The binder covers a surface of a DUF4864 domain-containing protein from Paracoccaceae where helices meet strands. The helices present a largely hydrophobic patch, the strands offer backbone for hydrogen bonding, and several arginines lie around the site.

The target's sequence is: MRNFLFILCLALAPLGAAAQERLDPNPEIRGVIQNQLDAFSTGNVFTAWTFASPTIQDMFGDAMTFGTMVERGYPMVWQPGETTFLGLRQEGGRLLQQVQIVDPTGRPHLLAYDMVQIDGDWRIAGVTVLRGQGVGA

The starting design, a 64-residue minibinder, is: SETPIQRIIREEPHLVKPLLVLFLEKNPKIDVDFGGMDAEEVDEVILKLYEKYPENFDKILNGQ

Computed backbone of the complex, before any changes:
Amino acid sequence: MRNFLFILCLALAPLGAAAQERLDPNPEIRGVIQNQLDAFSTGNVFTAWTFASPTIQDMFGDAMTFGTMVERGYPMVWQPGETTFLGLRQEGGRLLQQVQIVDPTGRPHLLAYDMVQIDGDWRIAGVTVLRGQGVGA
Amino acid sequence: SETPIQRIIREEPHLVKPLLVLFLEKNPKIDVDFGGMDAEEVDEVILKLYEKYPENFDKILNGQ
């Protein structure tokens, strides 16, 4: 009796942690991310700036300051190599597009793009570099 | 008690590295190499910097 209740609670606990929901691919989300990466790869910081959320835009104030942030903090986004779109997930009110991007040194990085929709337009609210996802260098 | 930086790490992890970069841009004499760090490494750095320079971070968090 007691062991059955503990087993049931343990099984339910993983279901609670599975509040993450894998979603079907979203071509609009992929397009926004790819367009920003293309803009960075051609040095078009003003275009890349237009895909950032209003919160990010307000934080940095202008496109050039935003561009400096990306160059310093996200070299794999600033000069992106091979880009692979992975899963799209809903996590606790956050919509996350996972992307693998190869940096200028040939190292792969796993990233989570926080996506928000503002007046029907998808915007990038931020990027998180995930731990330990490098595949060979 | 939870610091403002700890709250941001928990609730808005996507803003942590942008906040760190903004802090370093406003404090150019502080030299930190973070360009390839994952989220856990960035969290450790920003927490140490907040501990040392809480007023500099508070200015940024209050829009100053």

The binder's second helix lies across target residues including I56, F60, M69 and Y74, while the following loop and the start of the third helix reach the target's R72, G73, V129 and R131. All structures and binding outcomes here are computed predictions, with nothing measured in an experiment. Each variant makes one replacement in the working design, the best so far, and is compared with it.

What does L24E do in the binder's second helix? It is predicted to be neutral and is not kept. L24 only grazes the target's R72, whereas E24 forms a salt bridge with it. The binder's E25 loses its own bridge to that arginine, so one pairing seems simply to replace another.

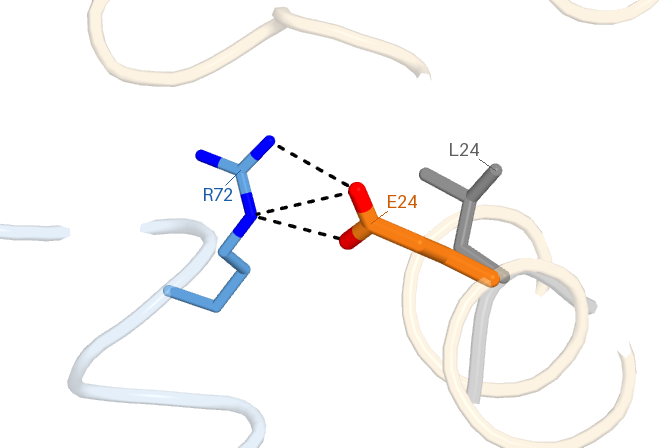
L24E beside the target's R72, with the old side chain gray, the new one orange and target residues blue. Only one of the repeated predictions is pictured each time, with dashes for its possible hydrogen bonds; the text goes by what most predictions agree on, which may be fewer bonds.

How does L15V fare, earlier in the same helix? It comes out behind in the prediction, so leucine stays. L15 rests against the target's T55 and I56. The shorter, beta-branched valine may reach them poorly or suit the helix less, but the variant cannot be placed reliably on the target.

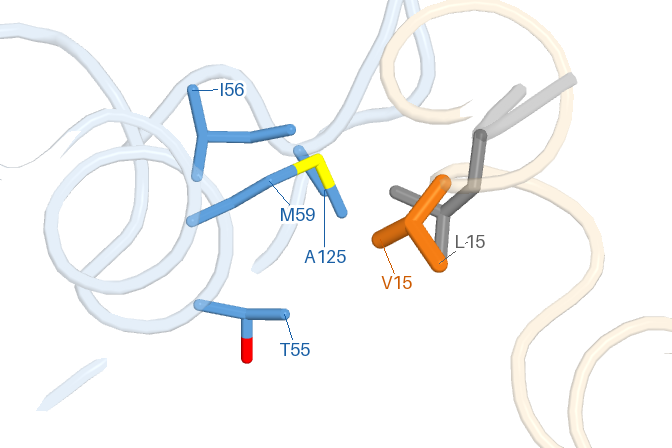
L15V with the target's T55, I56, M59 and A125.

What happens with D38W in the binder's loop? Predicted binding is weaker, and aspartate remains. D38 lies against the target's R131 and forms a salt bridge with it. The variant's binding geometry is uncertain, so the lost charge and added bulk are only possible causes.

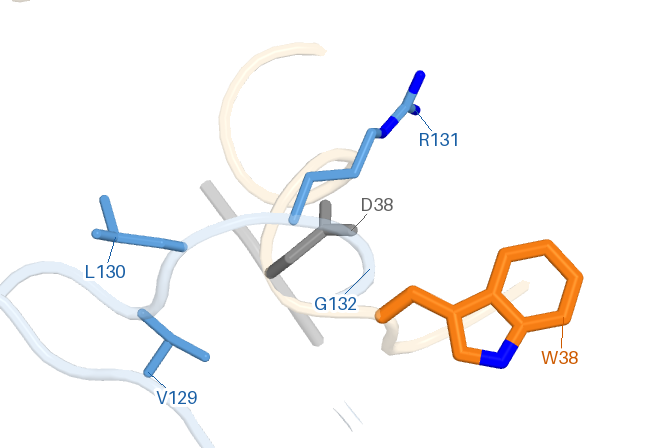
D38W, laid onto the earlier design's pose, with the target's V129, L130, R131 and G132.

And P18V, within the second helix? This variant is inferior by the score and is dropped. P18 sits against the target's I56 and F60, and no dependable arrangement emerges with valine. Hydrophobic character alone appears insufficient here.

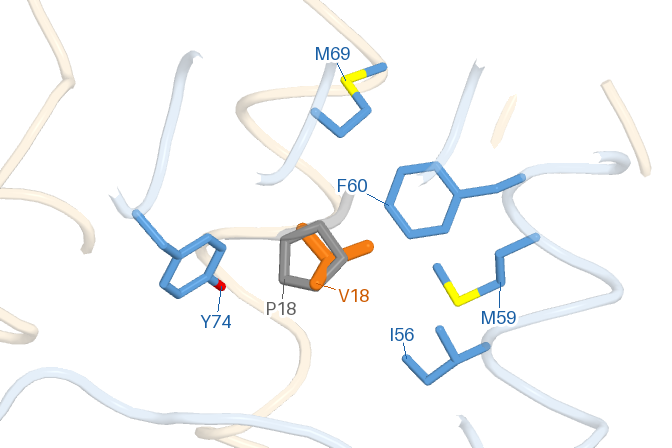
P18V among the target's I56, M59, F60, M69 and Y74.

What comes of removing a charge with E25L? Predicted binding is much stronger, and this becomes the working design. The salt bridge from E25 to the target's R72 gives way to contact between L25 and the target's T68. Exposed salt bridges often contribute little because water competes for both partners, and leucine may offer better nonpolar packing while also favoring the helix.

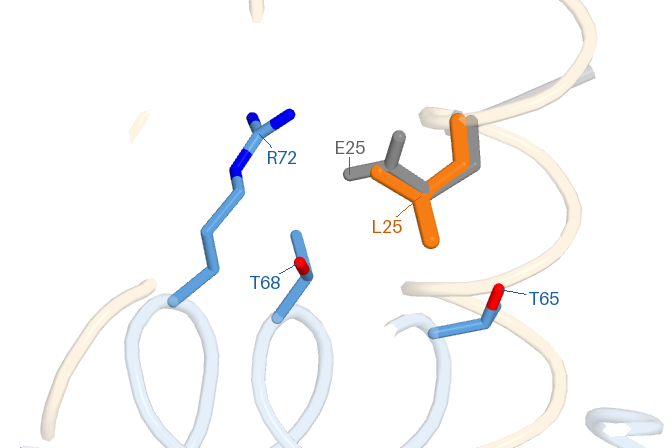
E25L near the target's T65, T68 and R72.

Does K17R, which preserves the charge, make a difference? It is predicted to be beneficial and is carried forward. Both side chains extend from the second helix to touch the target's G73 and Y74 and hydrogen bond to the G73 backbone. Arginine's broad tip also reaches the target's V129, which may outweigh two lost contacts: binder L15 with target T55, and binder L25 with target T68.

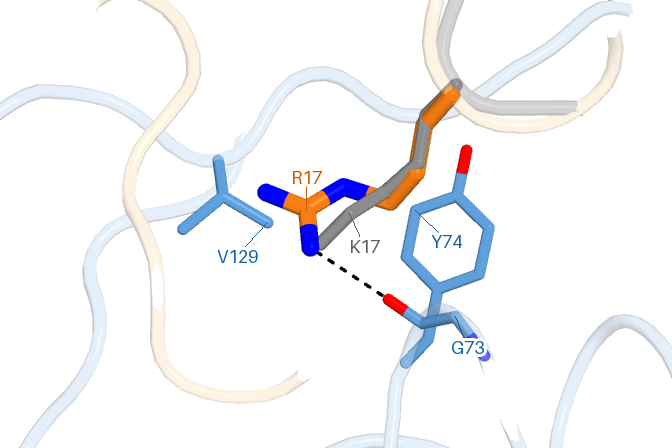
K17R with the target's G73, Y74 and V129.

Where does P18S leave the design? It comes out about level in the prediction, so proline stays. Serine keeps the contact with the target's F60, gives up I56, and hydrogen bonds to Y74 through both side chain and backbone. These changes, with a few shifts elsewhere, appear to balance.

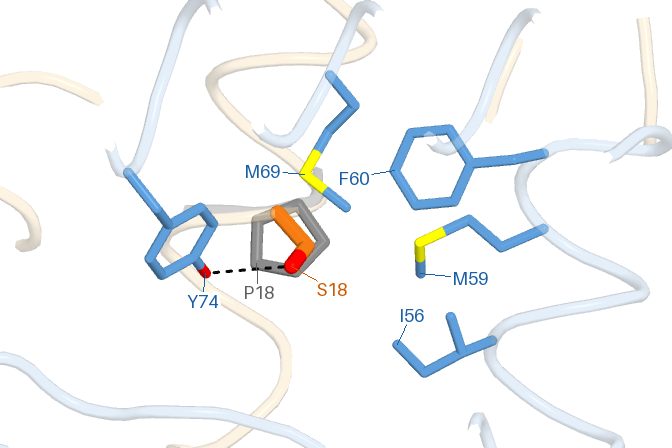
P18S with the target's I56, M59, F60, M69 and Y74.

What about H14F, where the second helix meets the target's strands? The replacement is predicted to be deleterious and is set aside. H14 touches the target's D114, A125 and G126, but phenylalanine keeps only the latter two, and the binder's P18 loses the target's I56. A polar ring probably makes a better neighbor for the acidic D114.

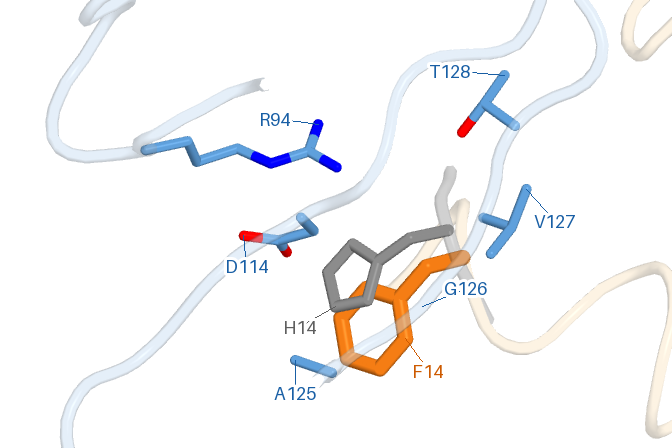
H14F facing the target's R94, D114 and A125 through T128.

How does the binder's loop respond to F34V? The variant is superior by the score and becomes the working design. F34 lies against the target's G73, while valine only brushes R72 and G73. Elsewhere, binder L25 regains target T68 and binder D38 loses target V129. Less bulk may let the neighboring helix settle, though the direct contacts do not explain the gain.

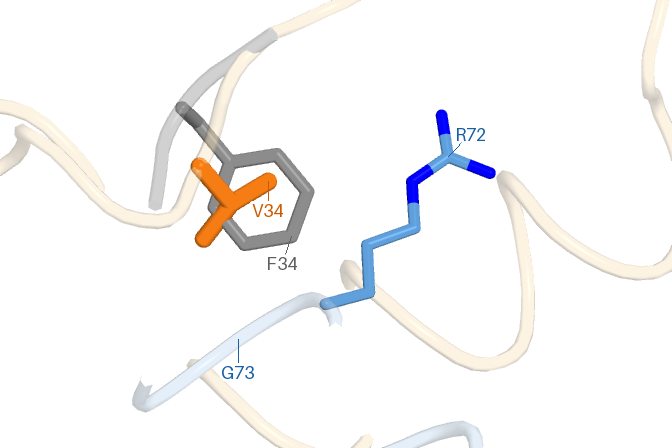
F34V beside the target's R72 and G73.

Does shortening an acid in the third helix, with E40D, matter? Predicted binding is essentially unchanged, and glutamate is retained. Either residue forms a salt bridge with the target's R131, whose flexible side chain can presumably accommodate both lengths.

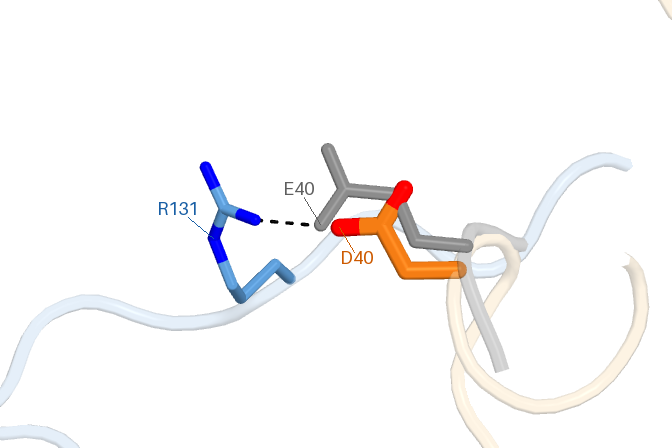
E40D with the target's R131.

What does A39Q do next door? It is predicted to be neutral, so alanine remains. Glutamine adds contact with the target's T128 and preserves the backbone-to-backbone hydrogen bond with V129. That bond needs no particular side chain, which may explain the tolerance.

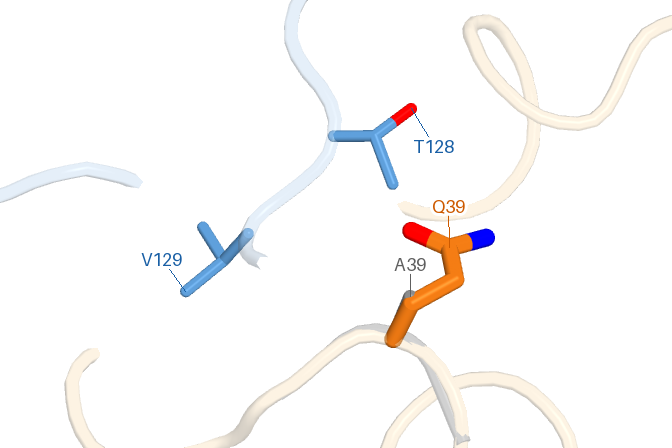
A39Q alongside the target's T128 and V129.

How does a longer acid in the loop, D38E, compare? The two designs are comparable by the score, and D38 stays. Glutamate still touches the target's R131 but exchanges the salt bridge for contact with L130 and a hydrogen bond to the G132 backbone, apparently an even trade.

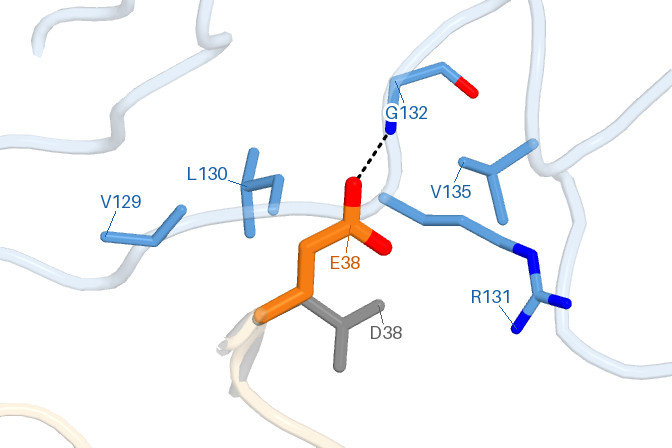
D38E near the target's V129 through G132, and V135.

What is the effect of V34L? Predicted binding weakens, so the working design keeps valine. Where valine skims the surface, leucine restores the contact with the target's G73 that phenylalanine makes, and binder D38 again touches target V129. Both larger residues trail valine, suggesting that bulk here is unhelpful even when it adds contacts.

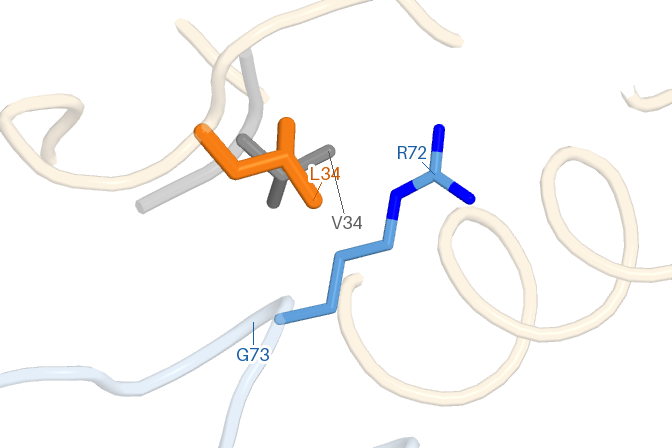
V34L with the target's R72 and G73.

What follows from introducing a charge with P18K? The variant falls far behind in the prediction and is discarded. Its placement is too uncertain to describe, but proline's partners, the target's I56 and F60, are hydrophobic, and burying a long, charged side chain there would probably be costly.

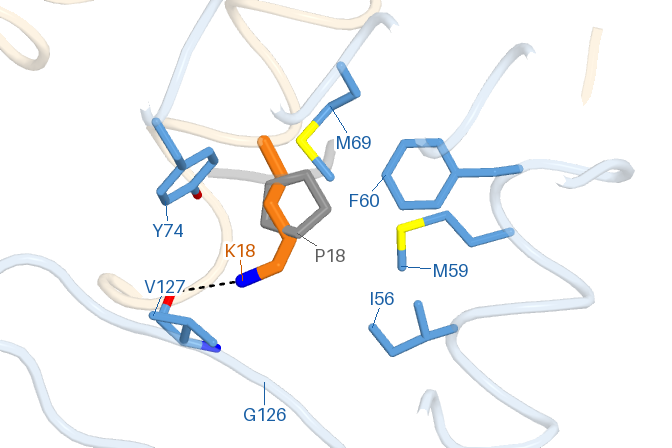
P18K among the target's I56, M59, F60, M69, Y74, G126 and V127.

How does L25H turn out? It is inferior by the score, leaving leucine in place. Histidine leans on the target's M69 instead of T68. With glutamate also behind leucine, this helix position seems to prefer a nonpolar side chain.

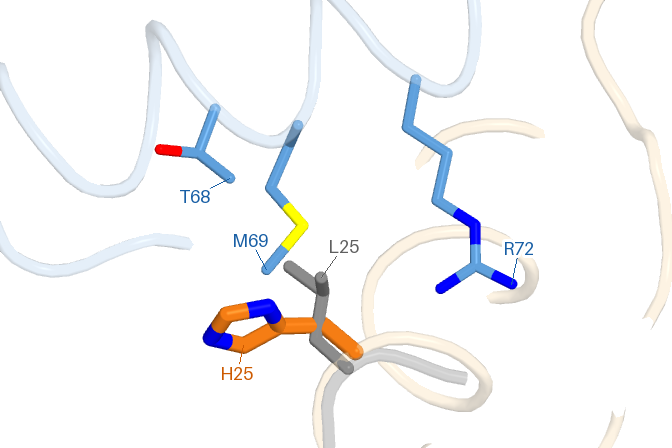
L25H near the target's T68, M69 and R72.

What does an aromatic ring do in P18Y? It is predicted to be deleterious and is not adopted. Tyrosine keeps the target's I56 and F60 and adds M69, Y74 and G126, while the target's R94 switches from the binder's P13 to H14. Despite the wider contact, the ring may nudge the helix out of its preferred seat.

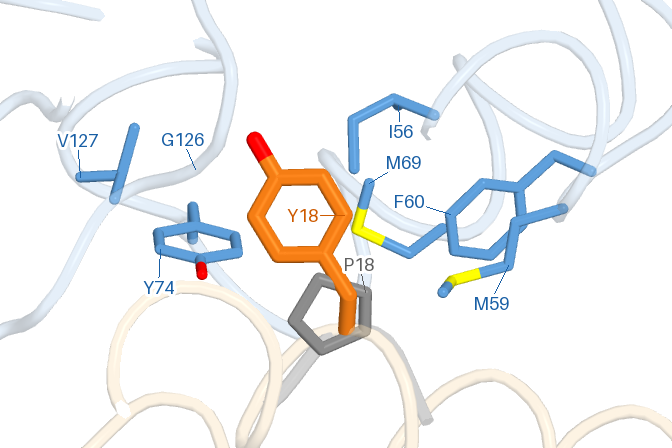
P18Y with the target's I56, M59, F60, M69, Y74, G126 and V127.

And L24R, a positive charge on the second helix? It comes out behind in the prediction, so L24 is kept. In the working design, leucine rests on the target's R72. The new arginine finds no lasting partner, and the binder's V21 loses R72 too. Repulsion between like charges is plausible, since glutamate here is neutral in the starting design.

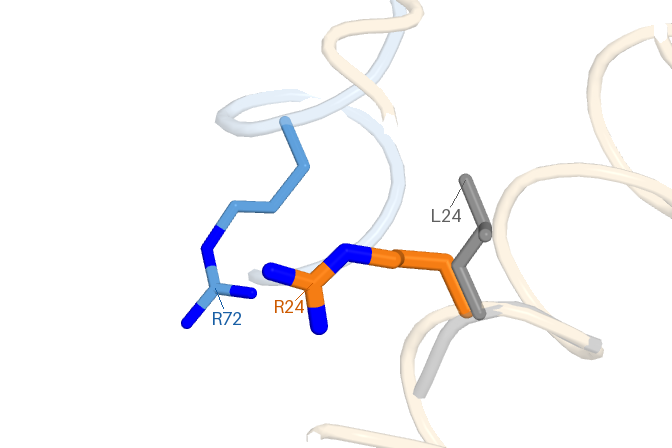
L24R beside the target's R72.

How does P18A compare with proline? Predicted binding is about the same, and the working design stands. Alanine touches the target's F60 and M69 rather than I56 and F60. Its backbone, which has the amide hydrogen that proline lacks, bonds to the target's Y74. As with serine, a small residue seems to fit.

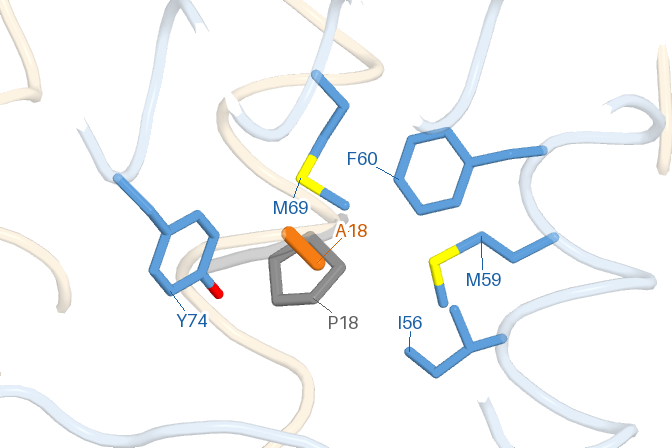
P18A with the target's I56, M59, F60, M69 and Y74.

The best design overall carries K17R, E25L and F34V. It comes out far ahead of the start in the prediction, and its interface is modelled with confidence.

Its sequence is: SETPIQRIIREEPHLVRPLLVLFLLKNPKIDVDVGGMDAEEVDEVILKLYEKYPENFDKILNGQ

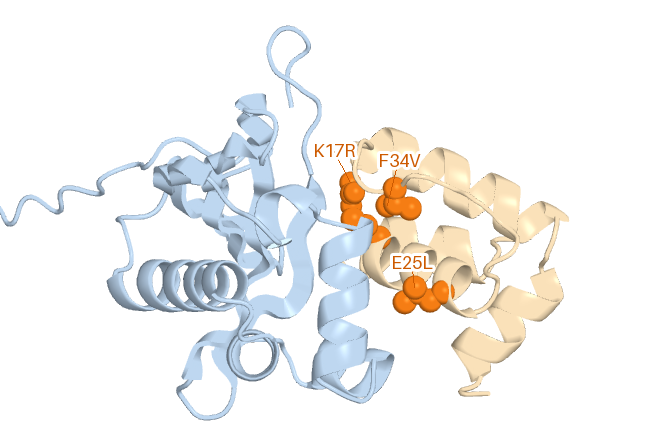
The whole final complex, with the target pale blue, the binder pale orange and the side chains changed by K17R, E25L and F34V as orange spheres.

Against this target, the predictions favor a binder helix with a mostly nonpolar face: L15 on the target's T55 and I56, V21 on M69 and R72, L22 on F60, L24 on R72, and L25, the largest single gain, near T68. Binder position 18, facing the target's I56 and F60, does best small, as proline, alanine or serine. The same helix is favored with histidine at 14 beside the target's D114, and arginine at 17 spanning the target's G73, Y74 and V129.

Beyond that helix, the predictions favor a compact valine at binder position 34, acids of either length at 38 and 40 near the target's R131, and a backbone hydrogen bond from 39 to the target's V129. In the binder, they disfavor phenylalanine at 14, valine at 15, branched, bulky or positively charged residues at 18, arginine at 24, glutamate or histidine at 25, larger hydrophobic residues at 34 and tryptophan at 38.